# Minibinder design against a Burkholderiales DUF971 domain-containing protein

The surface that the binder covered on its target, a DUF971 domain-containing protein from Burkholderiales, consisted of strands bordered by loops and helices. It presented a mixture of nonpolar side chains, charged groups and exposed backbone.

Target sequence, possibly one domain of the protein: MIEELLIDQQREVLTLRLEDGRRIDLPDAMLRASCKCAFCESGRRKGEPPLVAEGTHIVGWESMGAAIHLKFSDGHARGIYPYPYLLTLAEAQATELPTAP

Starting minibinder, 94 residues: SDELFEELKELFGEKDIKRLKKIVKLVKKMKDKDPDKNIQKIKDLVDEFEELEVVKDVMIVVIELMKEEGFSEEVIDRIKEVFSEKIIELYLNQ

All structures and binding outcomes here were computed from modeled complexes, not measured.

Binder helix 4 lay across target M64, H69 and I80, helix 5 ran from target E62 toward P84 and Y85, and helix 1 met target A38 and F39. Each candidate was made by mutating the current lead, the best binder so far, and was compared with it.

## The rim at target A38

The first candidate was E7R+E53G. Binder E7 had rested against target F39 and formed a salt bridge with target R78, while binder E53 had met target A38 and paired with target R45. Predicted affinity improved over the starting design, and this candidate became the current lead.

R7 found no lasting partner and G53 only grazed target A38. Elsewhere, binder M59 gained target I80 and binder Y91 gained target P82, although some other packing was lost. Removing the side chain at position 53 may have let helix 4 settle more comfortably, but the two mutations were not separated.

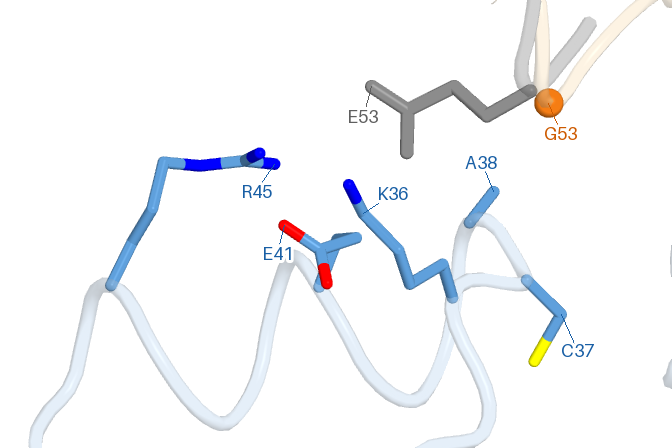
E53G near target A38 and R45, with the old side chain in gray, the new residue in orange and target residues in blue. The close-ups each come from a single predicted structure, whose polar contacts are dashed; the text follows the consensus of the predictions, so the two can differ.

## Helix 4 and the target strands

In I60M+I63V, the binder exchanged two isoleucines: I60 had lain against target H69, R78 and I80, and I63 against target M64. The predicted effect was reduced engagement relative to the current lead.

M60 kept target H69 and I80 but lost R78, and V63 still reached target M64. Flexible methionine and shorter valine probably filled this patch less snugly, even though both were nonpolar.

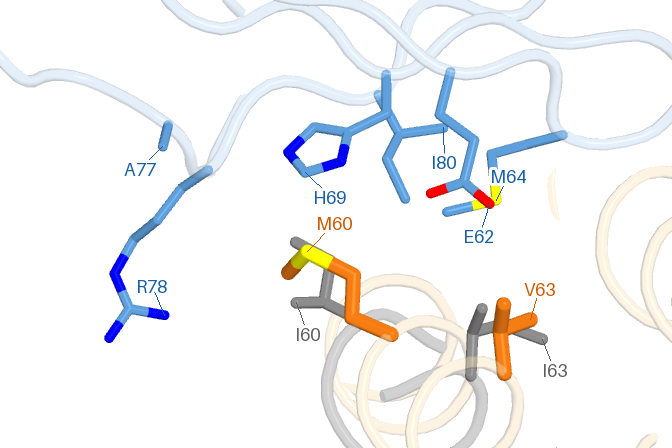
I60M+I63V beside target M64, H69, R78 and I80.

D57Y+I60M combined the same methionine mutation with replacement of binder D57, which had formed a salt bridge with target R78. With this pair in place, modeled binding fell sharply.

Y57 made no persistent contact, whereas M60 retained the isoleucine's partners. Since I60M had done less harm alongside I63V, loss of the charge pair was a plausible cause of the larger drop.

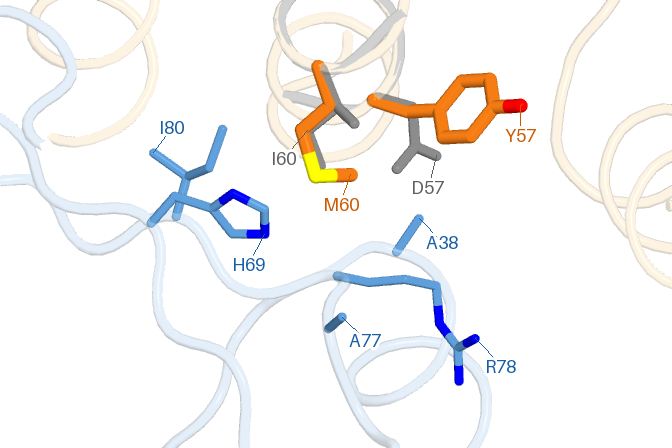
D57Y+I60M among target A38, H69, R78 and I80.

## Helix 5 and its neighbors on helix 4

E81R+Y91N altered binder E81, which had only brushed target G65 and A66, and binder Y91, which had covered target P82, P84 and Y85 and hydrogen-bonded to target T88. Once the binder took on these mutations, its expected engagement was impaired.

R81 remained peripheral, N91 kept only target P82, and binder I88 lost target A66. Aromatic rings pack well against prolines, and asparagine has neither tyrosine's broad face nor its reach, so Y91N seemed the likelier cause.

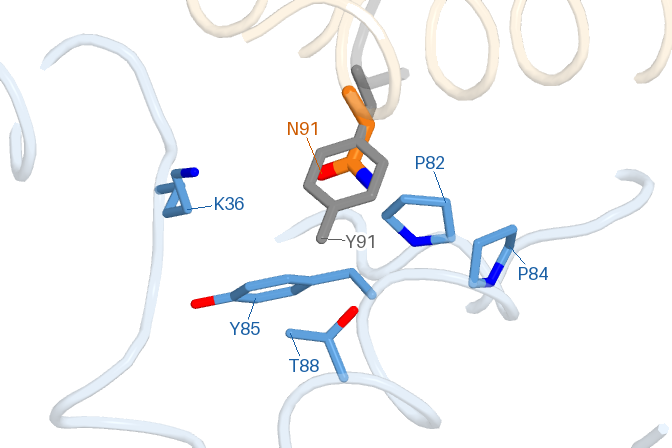
Y91N beside target P82, P84, Y85 and T88.

Next came S84W+I87V. Binder S84 had nestled against target G65 and A66, hydrogen-bonding to the A66 backbone, and binder I87 had touched target P82. This candidate was predicted to be a far worse binder than the current lead.

It could not be placed reliably on the target, so its contacts were unknown. Tryptophan probably could not fit where serine had approached the backbone so closely, and valine may have thinned the neighboring packing.

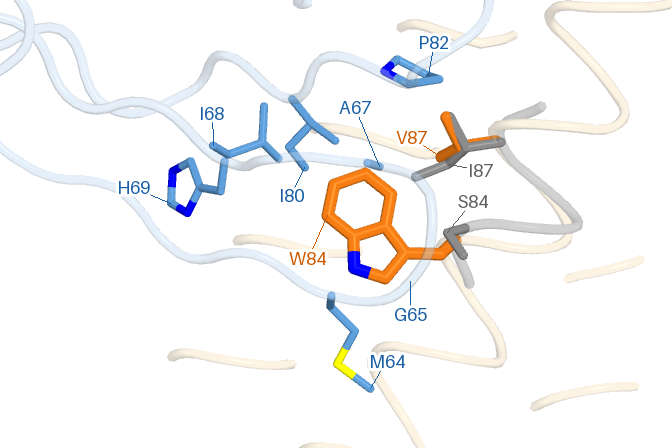
S84W+I87V with target M64, G65, I80 and P82.

I60S+E81D changed the binder isoleucine lying on target H69, R78 and I80, and shortened the glutamate near target G65 and A66. Computed affinity was greatly diminished versus the current lead.

No trustworthy arrangement of the complex emerged. A small polar serine would be expected to leave the center of the interface poorly filled, a more likely explanation than trimming a marginal glutamate.

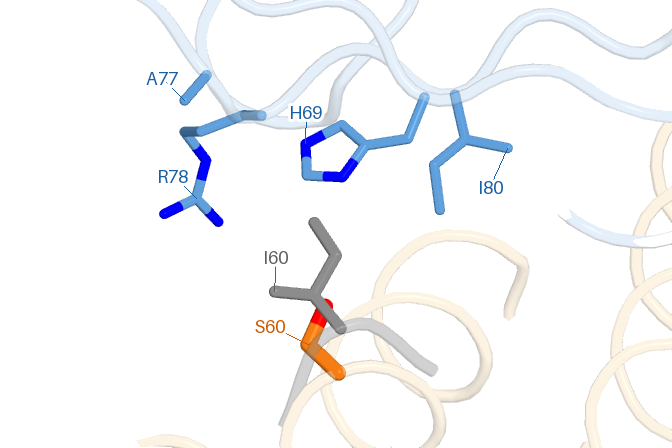
I60S with target H69, R78 and I80.

K67R+I88L preserved the chemical class of both binder residues. K67 had paired with target E62, and I88 had contacted target A66 and P84. The modeled effect on engagement was a large reduction.

R67 kept the salt bridge, but L88 lost target A66. Binder S84 also lost its packing and hydrogen bond at the target G65–A66 loop, although binder L11 regained target F39. Leucine branches farther from the backbone than isoleucine, and that difference may have unsettled helix 5.

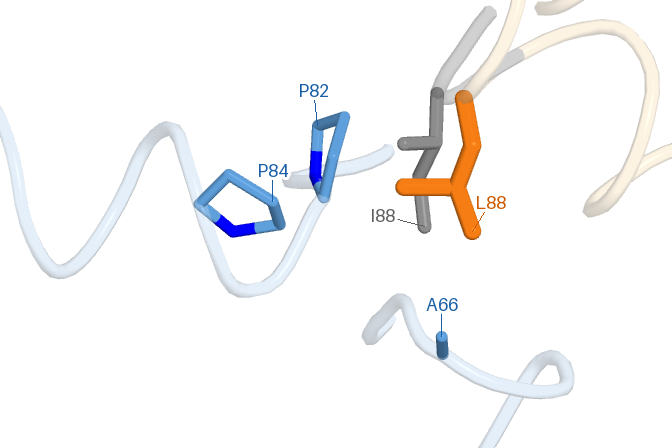
I88L near target A66, P82 and P84.

G53E+S84A restored glutamate where binder G53 had skimmed target A38, and removed the serine hydroxyl from the binder residue bonded to target A66. With both mutations present, predicted binding fell.

E53 recovered its contact with target A38 and its salt bridge to target R45, while A84 made only glancing contacts and no hydrogen bond. The packing that binder M59 and Y91 had gained in the first candidate disappeared. This fitted a preference for glycine at position 53, though the missing hydrogen bond could also have explained the decline.

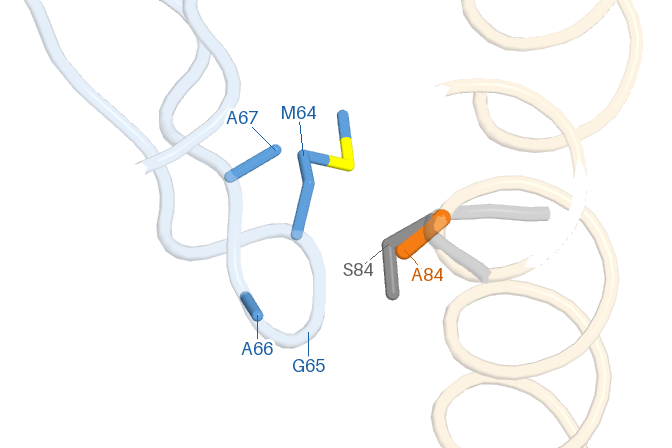
S84A beside target M64, G65 and A66.

I60G+Y91V changed both helices, at binder I60 over target H69, R78 and I80, and at binder Y91 over target P82, P84, Y85 and T88. On acquiring this pair, the binder was expected to have severely impaired engagement.

The model gave no dependable placement. Shrinking two large side chains presumably removed too much buried surface, though their shares of the loss could not be distinguished.

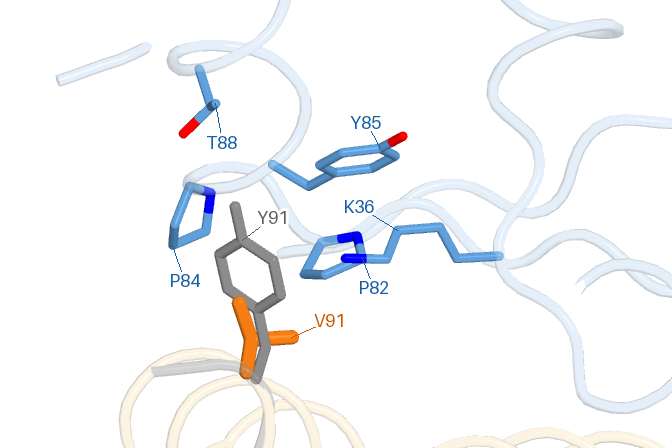
Y91V, overlaid on the current lead's pose, near target P82, P84, Y85 and T88.

## The flanks at target E62, K36 and Y85

K67L+K80E replaced two binder lysines that had both formed salt bridges with target E62. K80 had also hydrogen-bonded to the target S63 backbone and leaned on target M64. The result was a far worse predicted binder than the current lead.

Its position on the target was unresolved. Removing one positive charge and reversing the other probably turned attraction to target E62 into repulsion.

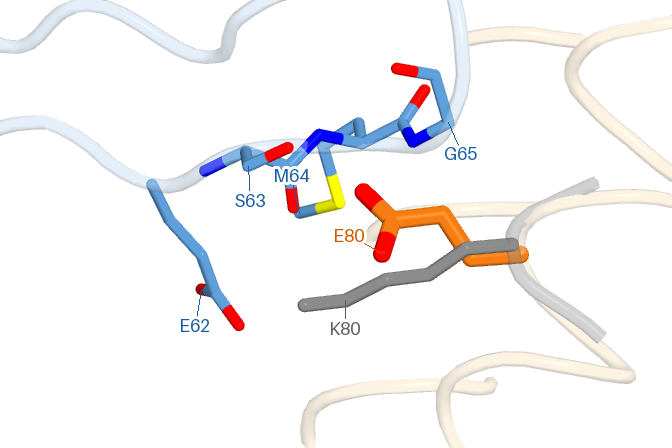
K80E, overlaid on the current lead's pose, near target E62, S63 and M64.

K56R+E81W enlarged binder K56, which had contacted target I80 and hydrogen-bonded to its backbone, and binder E81, at the fringe of target G65 and A66. Predicted affinity diminished versus the current lead.

R56 kept target I80 and added packing and a backbone hydrogen bond at target K36, while W81 settled against target G65 and A66. Other contacts appeared too, although binder Y91 lost target P82. These changes, mostly gains, did not explain the outcome.

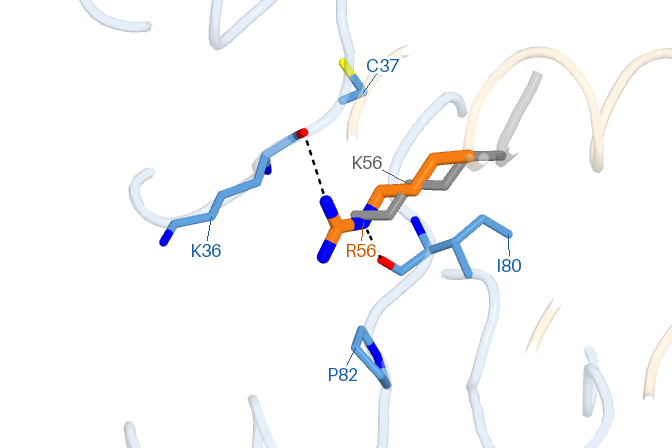
K56R among target K36, C37, I80 and P82.

M59I+Y91N changed binder M59, which had spanned target M64 and I80, and again replaced the tyrosine facing target P82, P84, Y85 and T88. The computed effect was greatly reduced engagement.

I59 scarcely reached either partner, N91 held only target P82 and Y85, and binder S84 and I88 both lost target A66. The drop exceeded that of E81R+Y91N, suggesting that methionine's reach mattered as well as the aromatic ring.

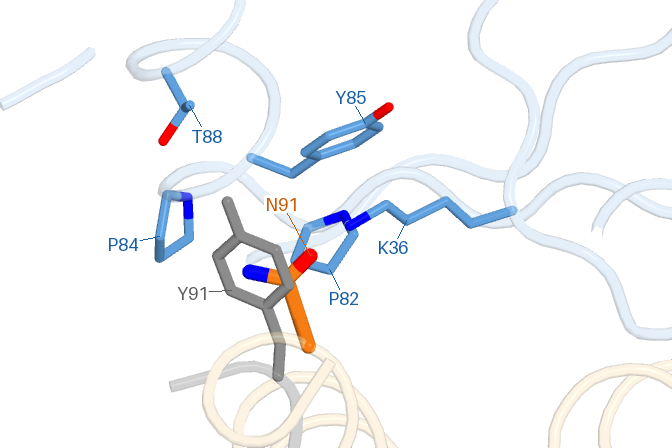
Y91N with target K36, P82, P84, Y85 and T88.

R7E+K56N returned binder position 7, where arginine had lacked a stable partner, to glutamate, and replaced the binder lysine bonded to the target I80 backbone. With these mutations in place, predicted binding rose, and the candidate became the current lead.

E7 paired with target R78 again. N56 lay against target C37 and I80 and hydrogen-bonded to the backbones of target R78 and I80. Binder G53 formed a backbone-to-backbone hydrogen bond with target A38, and binder L11 and L52 gained target F39 and K36, respectively, while binder Y91 lost target P82. Asparagine's short amide can both donate and accept hydrogen bonds and may have drawn helix 4 closer, although the restored salt bridge could also have contributed.

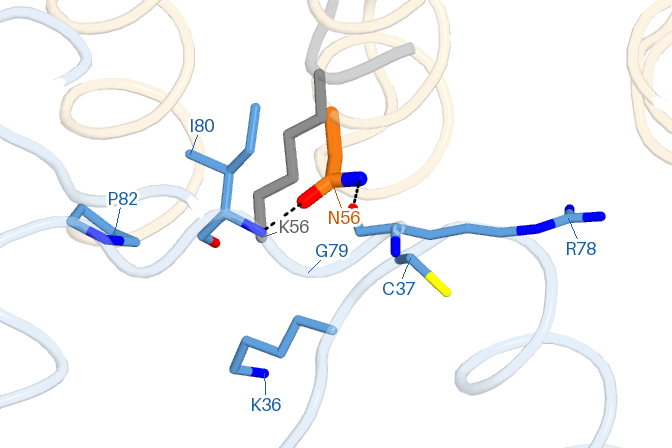
K56N among target C37, R78, G79 and I80.

## Packing around target P82 and G65

I88S+Y91H was made on this new lead. Binder I88 had contacted target A66, P82 and P84, while binder Y91 had met target K36, P84 and Y85 and hydrogen-bonded to target T88. Taking on the pair was predicted to impair engagement.

S88 only skimmed the prolines and H91 kept just target Y85. Binder I60 also lost target R78, and binder S84 its packing on target A66. Smaller, more polar side chains apparently covered this nonpolar patch less well.

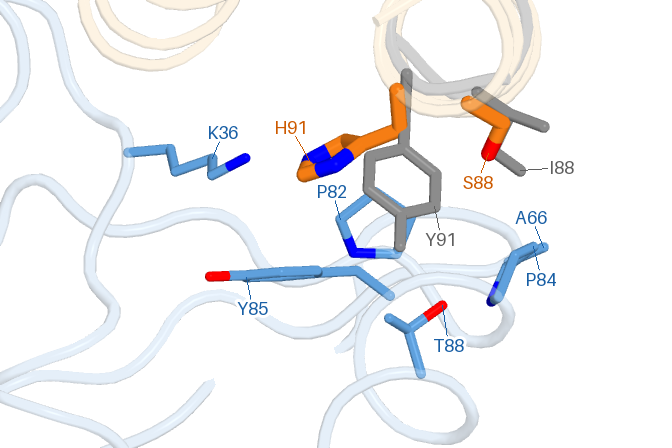
I88S+Y91H near target A66, P82, P84 and Y85.

L52F+M59F placed rings at binder L52, which had touched target K36, and binder M59, which had bridged target M64 and I80. This candidate was predicted to be about as good a binder as the current lead, which was kept.

Both phenylalanines retained the old partners, and F52 added target P82. Binder I87 gained target I80, but binder I88 lost target P82 and binder Y91 lost target K36. There seemed to be room for aromatic bulk, with no net benefit.

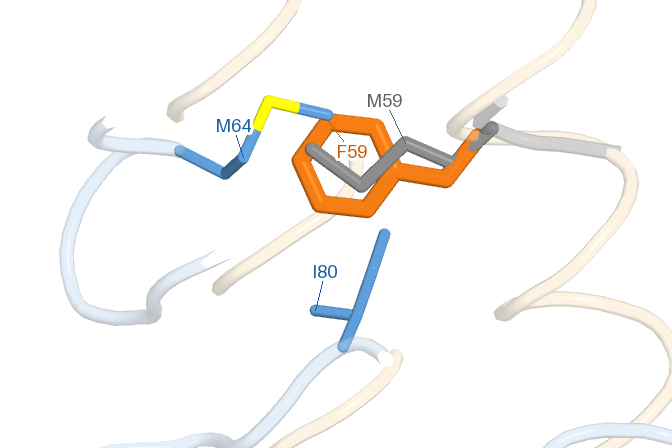
M59F beside target M64 and I80.

K67R+E81M exchanged a binder lysine paired with target E62 and the binder glutamate that had brushed target G65 and A66. Predicted affinity was roughly retained, and the current lead stayed unchanged.

R67 preserved the salt bridge and M81 rested on target G65. Arginine's apparent acceptability here pointed toward I88L as the main liability in K67R+I88L, without proving it.

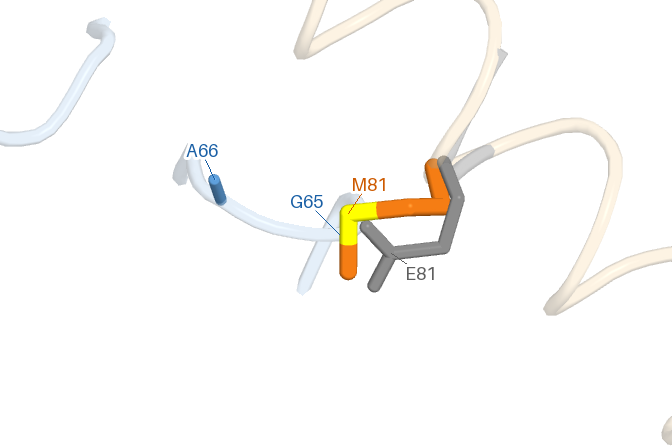
E81M beside target G65 and A66.

## The whole interface

The best design overall came from R7E+K56N. Because position 7 had reverted, it differed from the start only by E53G+K56N. It was predicted to bind far better than the starting design, with a confidently modeled interface.

Final sequence: SDELFEELKELFGEKDIKRLKKIVKLVKKMKDKDPDKNIQKIKDLVDEFEELGVVNDVMIVVIELMKEEGFSEEVIDRIKEVFSEKIIELYLNQ

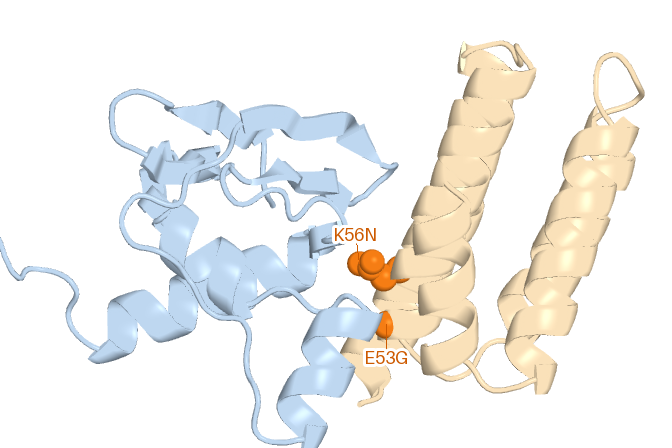
The final complex, with the target in pale blue, the binder in pale orange and the E53G+K56N sites as orange spheres.

The predictions favored compact binder residues where the target exposed its backbone: glycine at 53, asparagine at 56 and serine at 84, each making hydrogen bonds. Over the target strands, they favored isoleucines at binder positions 60 and 63 and a long nonpolar side chain at 59, either methionine or phenylalanine. The target prolines were best covered by binder I87, I88 and Y91. At the edges, the preferred binder offered acidic E7 and D57 to target R78, and positive charges at 67 and 80 to target E62.

Because mutations came in pairs, these individual preferences remained inferences. The predictions argued against bulk at binder position 84, small or polar replacements at 60, 88 and 91, and removal of the charges at 57, 67 and 80. Even swaps such as isoleucine to leucine called for caution, since shape appeared to matter as much as chemical class.